The target was a bacterial mitomycin resistance protein, or possibly one domain of it. Its site was a patch of helices and loops combining aromatic, small and polar side chains.

Target sequence: MQLANVGPATAGDLLLLGIRSLSELRGRDAFELYDALCRKTRERHDPCVIDVFLALVDHANGAPERPWWTYTAERKRLTARRAAGKPRR

Starting minibinder, 93 residues: GLSLRRLRFRDLRPDDRRRLYEFYKRLHRAADGGAAPIPEEEFWELLVTEDGEASPEAFRYFLSELARAYRKRVFKDPSDRRLYRRLKRRFRF

Predicted starting complex, target first:
Amino acid sequence: MQLANVGPATAGDLLLLGIRSLSELRGRDAFELYDALCRKTRERHDPCVIDVFLALVDHANGAPERPWWTYTAERKRLTARRAAGKPRR
Amino acid sequence: GLSLRRLRFRDLRPDDRRRLYEFYKRLHRAADGGAAPIPEEEFWELLVTEDGEASPEAFRYFLSELARAYRKRVFKDPSDRRLYRRLKRRFRF
């Protein structure tokens, strides 16, 4: 998957992280990508960026391409689980 | 020109807000098929920061999806294409 097929905002984020193809996102964690972006840019980003990364990772793992806002409910559930301190296993 | 990184939803005219929500609903139906779209009030909450101001970053990502849908020819209706062109000109994206 070439970066030319993503939106310009998303392409910029991926390039900042050194990611040049969507295949590099297979098996990655959207929250880790978000944290890396925040570190790289030295600023906190809107939580919707996690939704964007969830969509990209899901697509890279073989799911159909979907708009980022269809992942907001999943992001909120995952955020609540991470705040509760639940083990990943 | 106006920087998209600093654009706030409070700076949008009511007509632009209604047209953006109309566009979201059309994208939602194209992507999901059967699920009901988010009600308008909740849609704007997607794009509002915790301090109640619309996020320029979230708005930028939303406009990015409109641009992508237009490039992929998702919208065949002339009125949708005219709406896209108006928004693109207004927000210079």

The site spanned target residues Ala4 to Thr10, the stretch from His45 to Val49, and Pro67, Trp68, Trp69, Thr72 and Lys76. All structures and binding outcomes here were computed, not measured. Each variant was made from, and compared with, the best design up to that point, called the baseline.

The first variant combined Y24E, F62K and E65D. All three original binder residues lay against target Trp69, and Glu65 also met Trp68. Relative to the baseline, the swaps were predicted to be detrimental to binding. The binder could not be placed reliably, perhaps because charged groups were poor substitutes for aromatic rings beside a tryptophan.

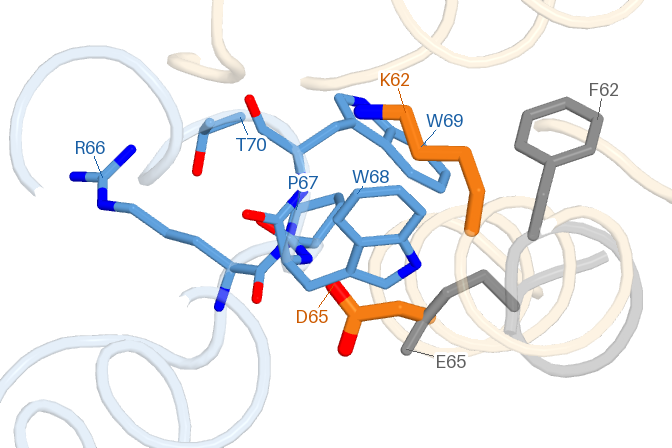
E65D and F62K laid onto the earlier pose near target Trp68 and Trp69, with old side chains gray, new ones orange and target residues blue. Each close-up shows one of several predicted models, with close polar atoms joined by dashes; only those that persist from model to model count as bonds in the text.

E57R changed a glutamate in the binder's third helix that hydrogen-bonded to target His45 and the Asp46 backbone, and touched Val49. Should the binder carry it, affinity was expected to fall. No dependable pose emerged. Arginine presumably could not replace the carboxylate as a hydrogen-bond acceptor.

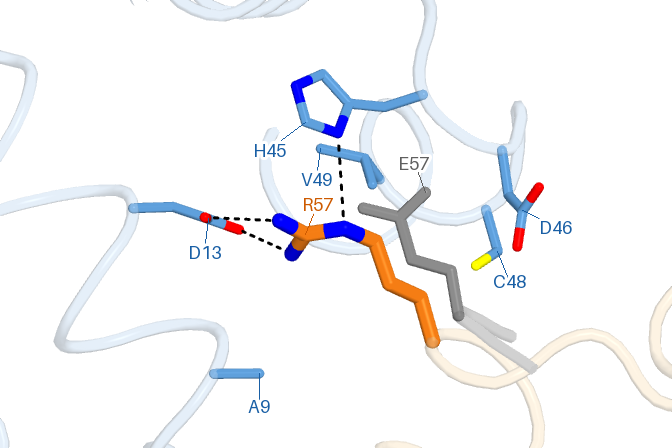
E57R beside target His45, Asp46 and Val49.

E65Q neutralized binder Glu65, which rested on target Trp68 and Trp69 and formed a salt bridge with the binder's own Arg68. Binding-wise, the variant was modelled as impaired. Its placement was uncertain, and losing that internal charge pair may have mattered in this sequence.

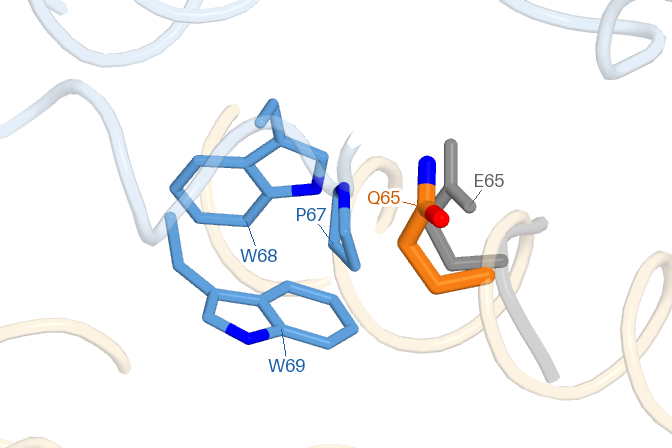
E65Q laid onto the earlier pose near target Trp68 and Trp69.

E57N put a shorter, neutral side chain where the glutamate had reached target His45 and Asp46. For this variant, the interface was predicted to bind worse. Its contacts were unresolved, but the result suggested that polarity without glutamate's reach or charge was insufficient.

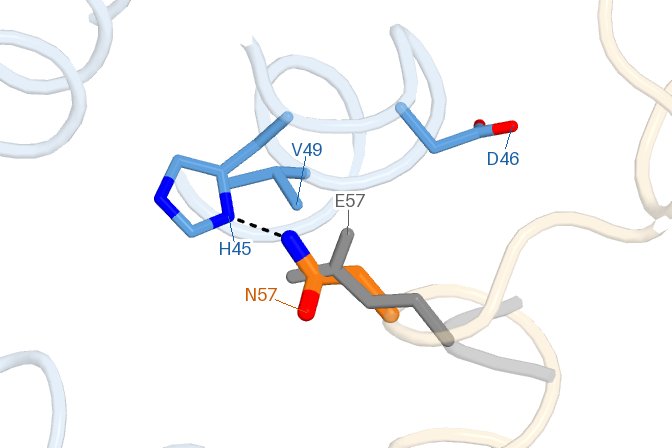
E57N with target His45, Asp46 and Val49.

E57A, S64G and D80P came together. Binder Glu57 bonded to target His45 and Asp46, Ser64 grazed target Gly7 to Ala9, and loop residue Asp80 had no regular partner. Computed engagement of the target waned, and no clear pose remained. Alanine's inability to make side-chain hydrogen bonds was one plausible cause, though no swap was isolated.

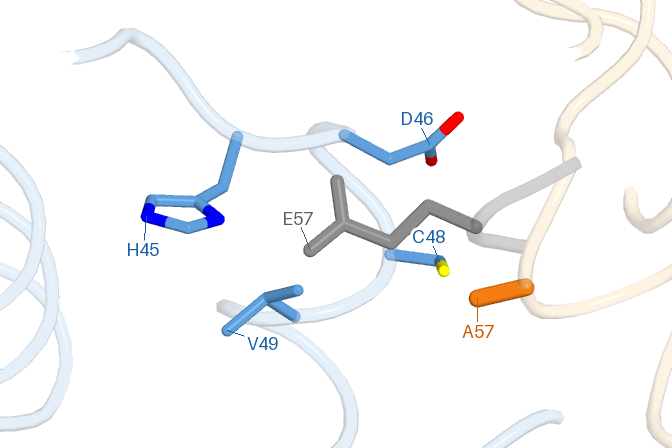
E57A near target His45, Asp46 and Cys48.

F62L removed a third-helix ring that lay against target Trp69. Basically, it pushed predicted binding downward. With the complex poorly defined, the reason could only be inferred: leucine was hydrophobic too, but lacked a broad, flat surface to set against the indole.

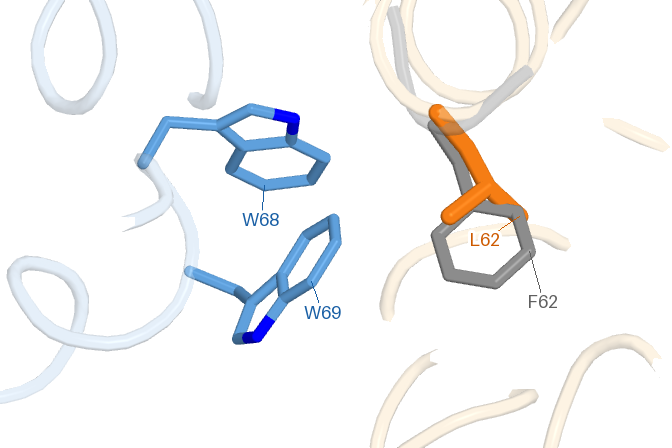
F62L beside target Trp68 and Trp69.

S64G and E65A trimmed adjacent binder residues, one brushing target Gly7 to Ala9 and the other lying on Trp68 and Trp69. The pair was predicted to harm binding relative to the baseline. No trustworthy arrangement was found. Glycine may have loosened the helix, or alanine may have offered the tryptophans too little surface.

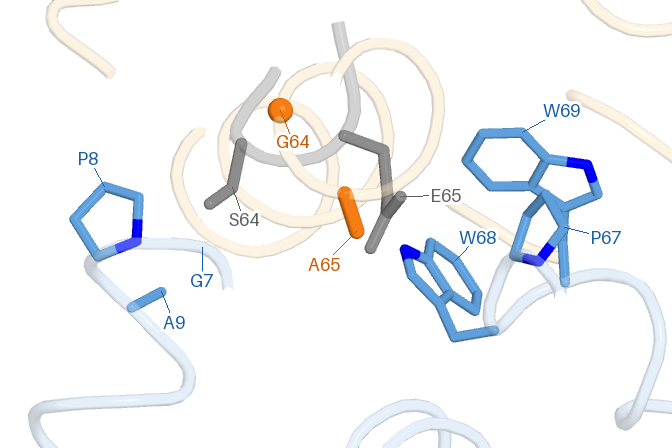
E65A and S64G laid onto the earlier pose near target Pro8, Trp68 and Trp69.

E57Y placed an aromatic ring at the binder position that bonded to target His45 and Asp46. Should the binder carry this swap, its affinity was predicted to drop. The pose was uncertain, and a bulky phenol probably could not reproduce the carboxylate's hydrogen bonds.

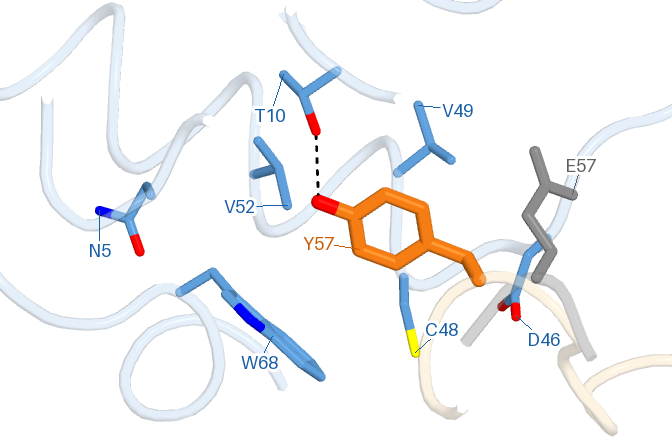
E57Y among target Asp46, Cys48, Val49 and Trp68.

E57K, F62M and E65P altered three third-helix residues, the first facing target His45 and Asp46 and the others contacting Trp69. In predicted binding, the variant was impaired. It had no settled placement. Charge reversal, ring loss and a helix-breaking proline could each have contributed.

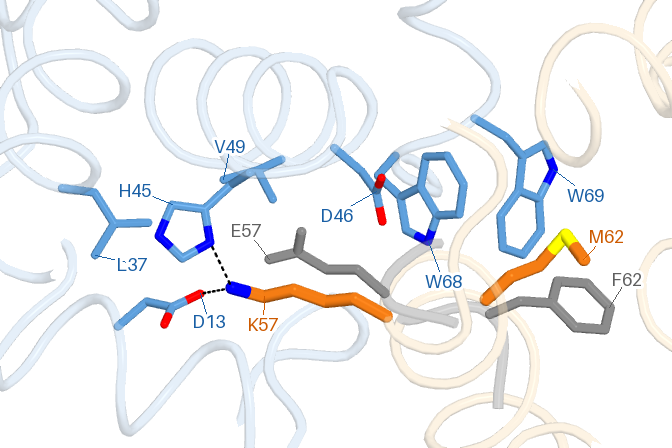
E57K and F62M with target His45, Asp46, Trp68 and Trp69.

R60E, Y61I and S64N centred on binder Tyr61, which nestled against target Ala9, Val49, Val52 and Trp68, hydrogen-bonded to Asp13 and used its backbone to bond to Trp68. Binder Arg60 and Ser64 only skimmed the target around Ala9. For this variant, the modelled interface bound worse. New contacts could not be assigned. Isoleucine's branching near the backbone may have suited the helix poorly, but the other swaps could equally have been responsible.

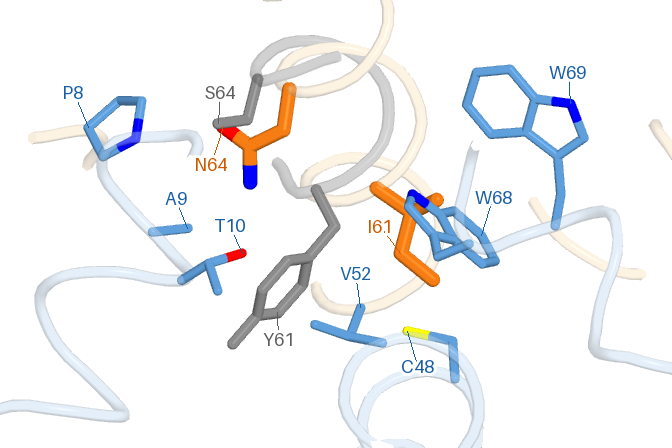
Y61I and S64N laid onto the earlier pose near target Ala9, Val52 and Trp68.

F62M alone exchanged the ring lying on target Trp69 for a flexible thioether chain. Predicted engagement of the target weakened, with no reliable pose. As with leucine, hydrophobicity alone seemed insufficient here.

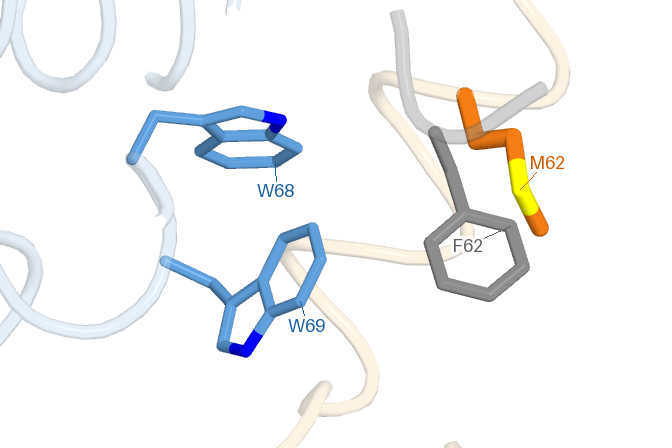
F62M next to target Trp68 and Trp69.

A58W and S64I enlarged binder Ala58, which sat against target Cys48, and Ser64, which lightly met Gly7 to Ala9. In short, they pushed computed binding downward. The binder's position was undetermined. Tryptophan may have overfilled the space by target Cys48, although it was not tested alone.

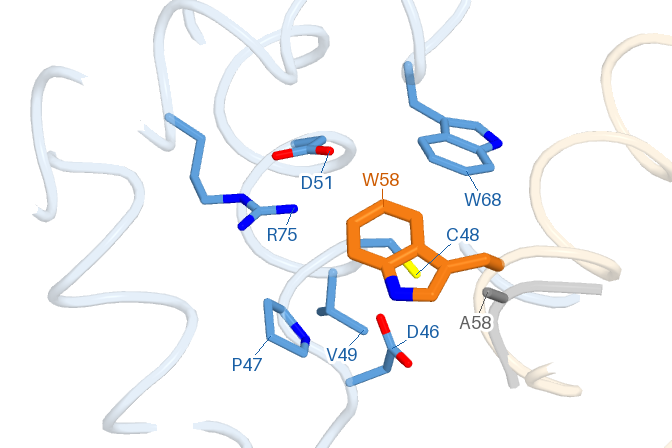
A58W laid onto the earlier pose near target Asp46, Cys48 and Trp68.

D32L, Y61L and E65Q were made on the still unchanged starting design. Binder Asp32, in the first helix, had no lasting target contact, Tyr61 reached target Ala9, Asp13, Val49, Val52 and Trp68, and Glu65 met both tryptophans. The combination was predicted to benefit binding and became the baseline.

Binder Leu32 now touched target Arg66 and Thr70. Leu61 kept target Val52 and Trp68, including the backbone bond, Gln65 lay on Trp69, and binder Arg68 left target Val6. The added leucine contact may have helped, but credit could not be divided. Since E65Q alone had fared worse, its effect either depended on its companions or was outweighed by them.

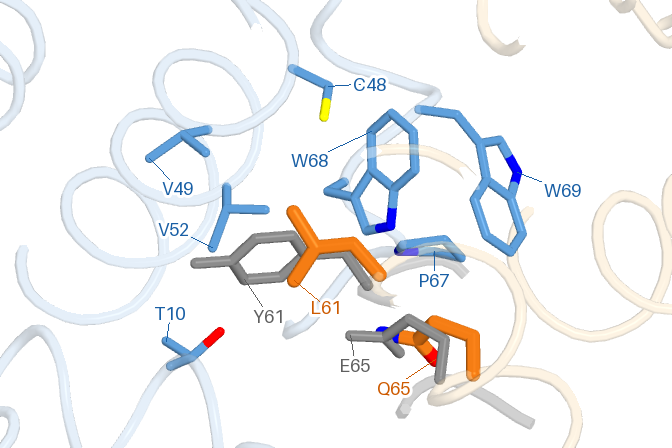
Y61L and E65Q with target Val52, Trp68 and Trp69.

F75G removed a ring from a binder loop position with no consistent target contact. Should the binder carry it, affinity was expected to rise, and the swap was kept. Gly75 found no steady partner either, but binder Ile38, Leu46 and Gln65 gained contact with target Trp69, Trp68 and Ala4, respectively. Binder Tyr24 and Leu27 left target Trp69, and Ala31 left target Pro67. A more flexible loop may have let the helices settle differently.

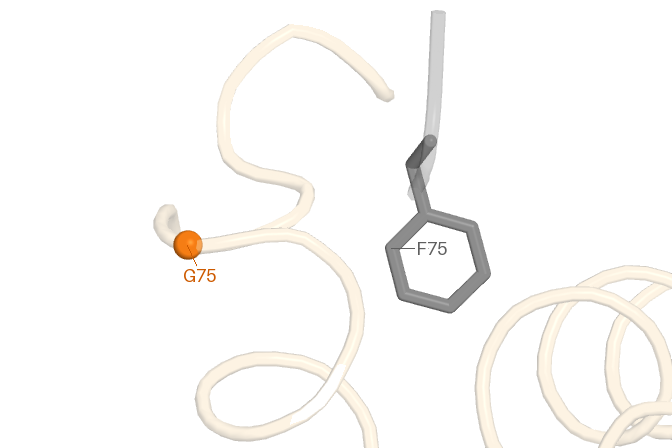
F75G with the old binder laid onto the new pose and no target residue close enough to draw.

G34R changed a binder loop glycine that made no steady contact with the target. Binding-wise, the variant was predicted to be severely impaired. Arg34 made none either, while target Trp68 lost the hydrogen bond it had with binder Gln65 in the baseline and gained one with the Leu61 backbone. The effect seemed indirect, perhaps arising from a loop shape that needed glycine.

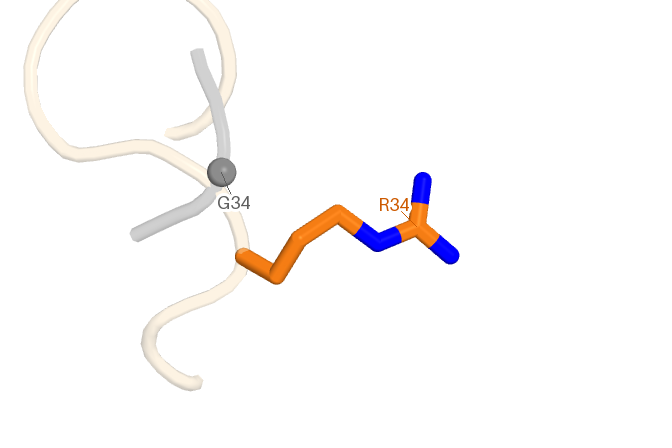
G34R with no target residue close enough to draw.

S64D added a negative charge where the binder's serine skimmed target Gly7 and Pro8. For this variant, the interface was computed to bind far worse. Asp64 only grazed Pro8. Binder Ala58 gained contact with target Cys48, Leu66 with Trp69 and the Leu61 backbone with Trp68, but hydrogen bonds from binder Gln65 to target Trp68 and from Arg68 to the target's Ala4 backbone disappeared. Those losses apparently outweighed the gains.

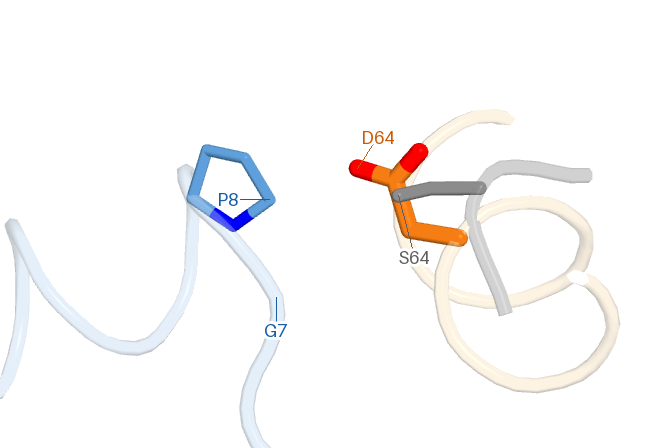
S64D beside target Gly7 and Pro8.

I38S replaced the binder loop isoleucine resting on target Trp69. Predicted engagement of the target waned sharply. No credible pose remained, probably because a small, polar serine could not cover the indole.

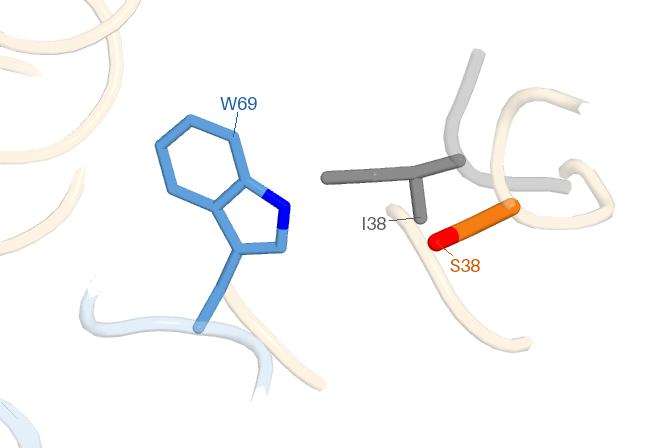
I38S near target Trp69.

I38M and L46V changed that same isoleucine on target Trp69 and a second-helix leucine touching Trp68, Trp69 and Thr72. Basically, the pair pushed predicted binding upward, and both swaps were carried forward. Met38 and Val46 kept those partners. The binder's Glu45 backbone gained a hydrogen bond to target Lys76 and Ala58 met target Cys48, while Glu57 left target Val49. Together, the reshaped hydrophobic side chains may have seated the binder better.

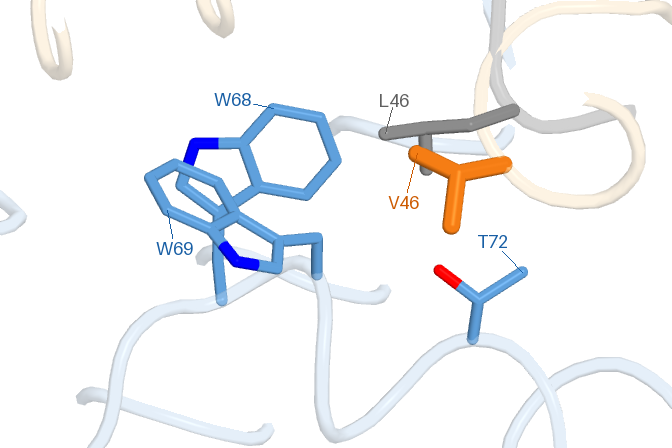
L46V against target Trp68, Trp69 and Thr72.

A35Y and F62M replaced a binder loop alanine without a regular target partner and the phenylalanine that now lay on both target tryptophans. Relative to the baseline, they were predicted to be detrimental to binding. Tyr35 reached target Leu3 and Pro67, and Met62 kept both tryptophans, but binder Glu57 lost target His45 and Gln65 lost its bond to the Ala4 backbone. Those losses may explain the decline, which also agreed with the earlier result for F62M alone.

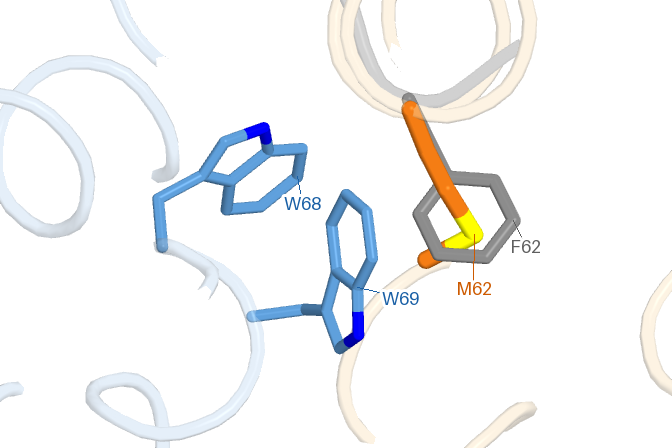
F62M with target Trp68 and Trp69.

The best design carried D32L, I38M, L46V, Y61L, E65Q and F75G. It was predicted to bind far better than the start, with a confidently modelled interface.

Final sequence: GLSLRRLRFRDLRPDDRRRLYEFYKRLHRAALGGAAPMPEEEFWEVLVTEDGEASPEAFRLFLSQLARAYRKRVGKDPSDRRLYRRLKRRFRF

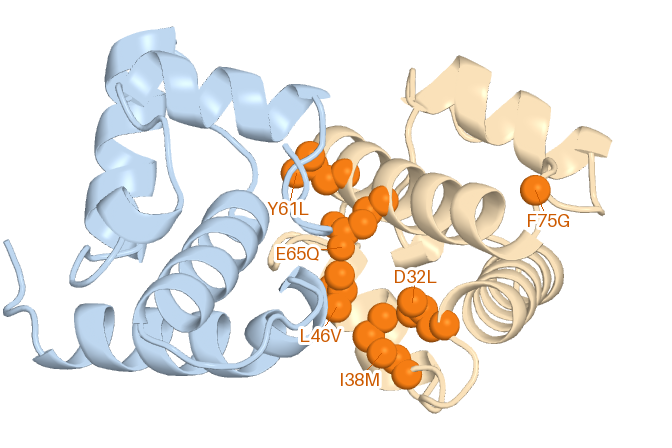
The whole final complex, with the target pale blue, the binder pale orange and side chains that differ from the start as orange spheres.

Overall, the predictions favored a hydrophobic cover for target Trp68 and Trp69, supplied by binder Met38, Val46, Leu61 and Phe62, with an aromatic ring preferred at 62. Around it they favored polar anchors: binder Ser55 and Glu57 at the target's His45 and Asp46 loop, Gln65 bonding to target Ala4, Asn5 and Trp68, Arg68 to the Ala4 backbone, and the Glu45 backbone to target Lys76. A small binder Ala58 fitted against target Cys48, and glycine was preferred at binder loop positions 34 and 75 despite making no steady contact. The predictions argued against replacing binder Glu57, putting leucine or methionine at 62, shrinking 38 to serine, or introducing aspartate at 64.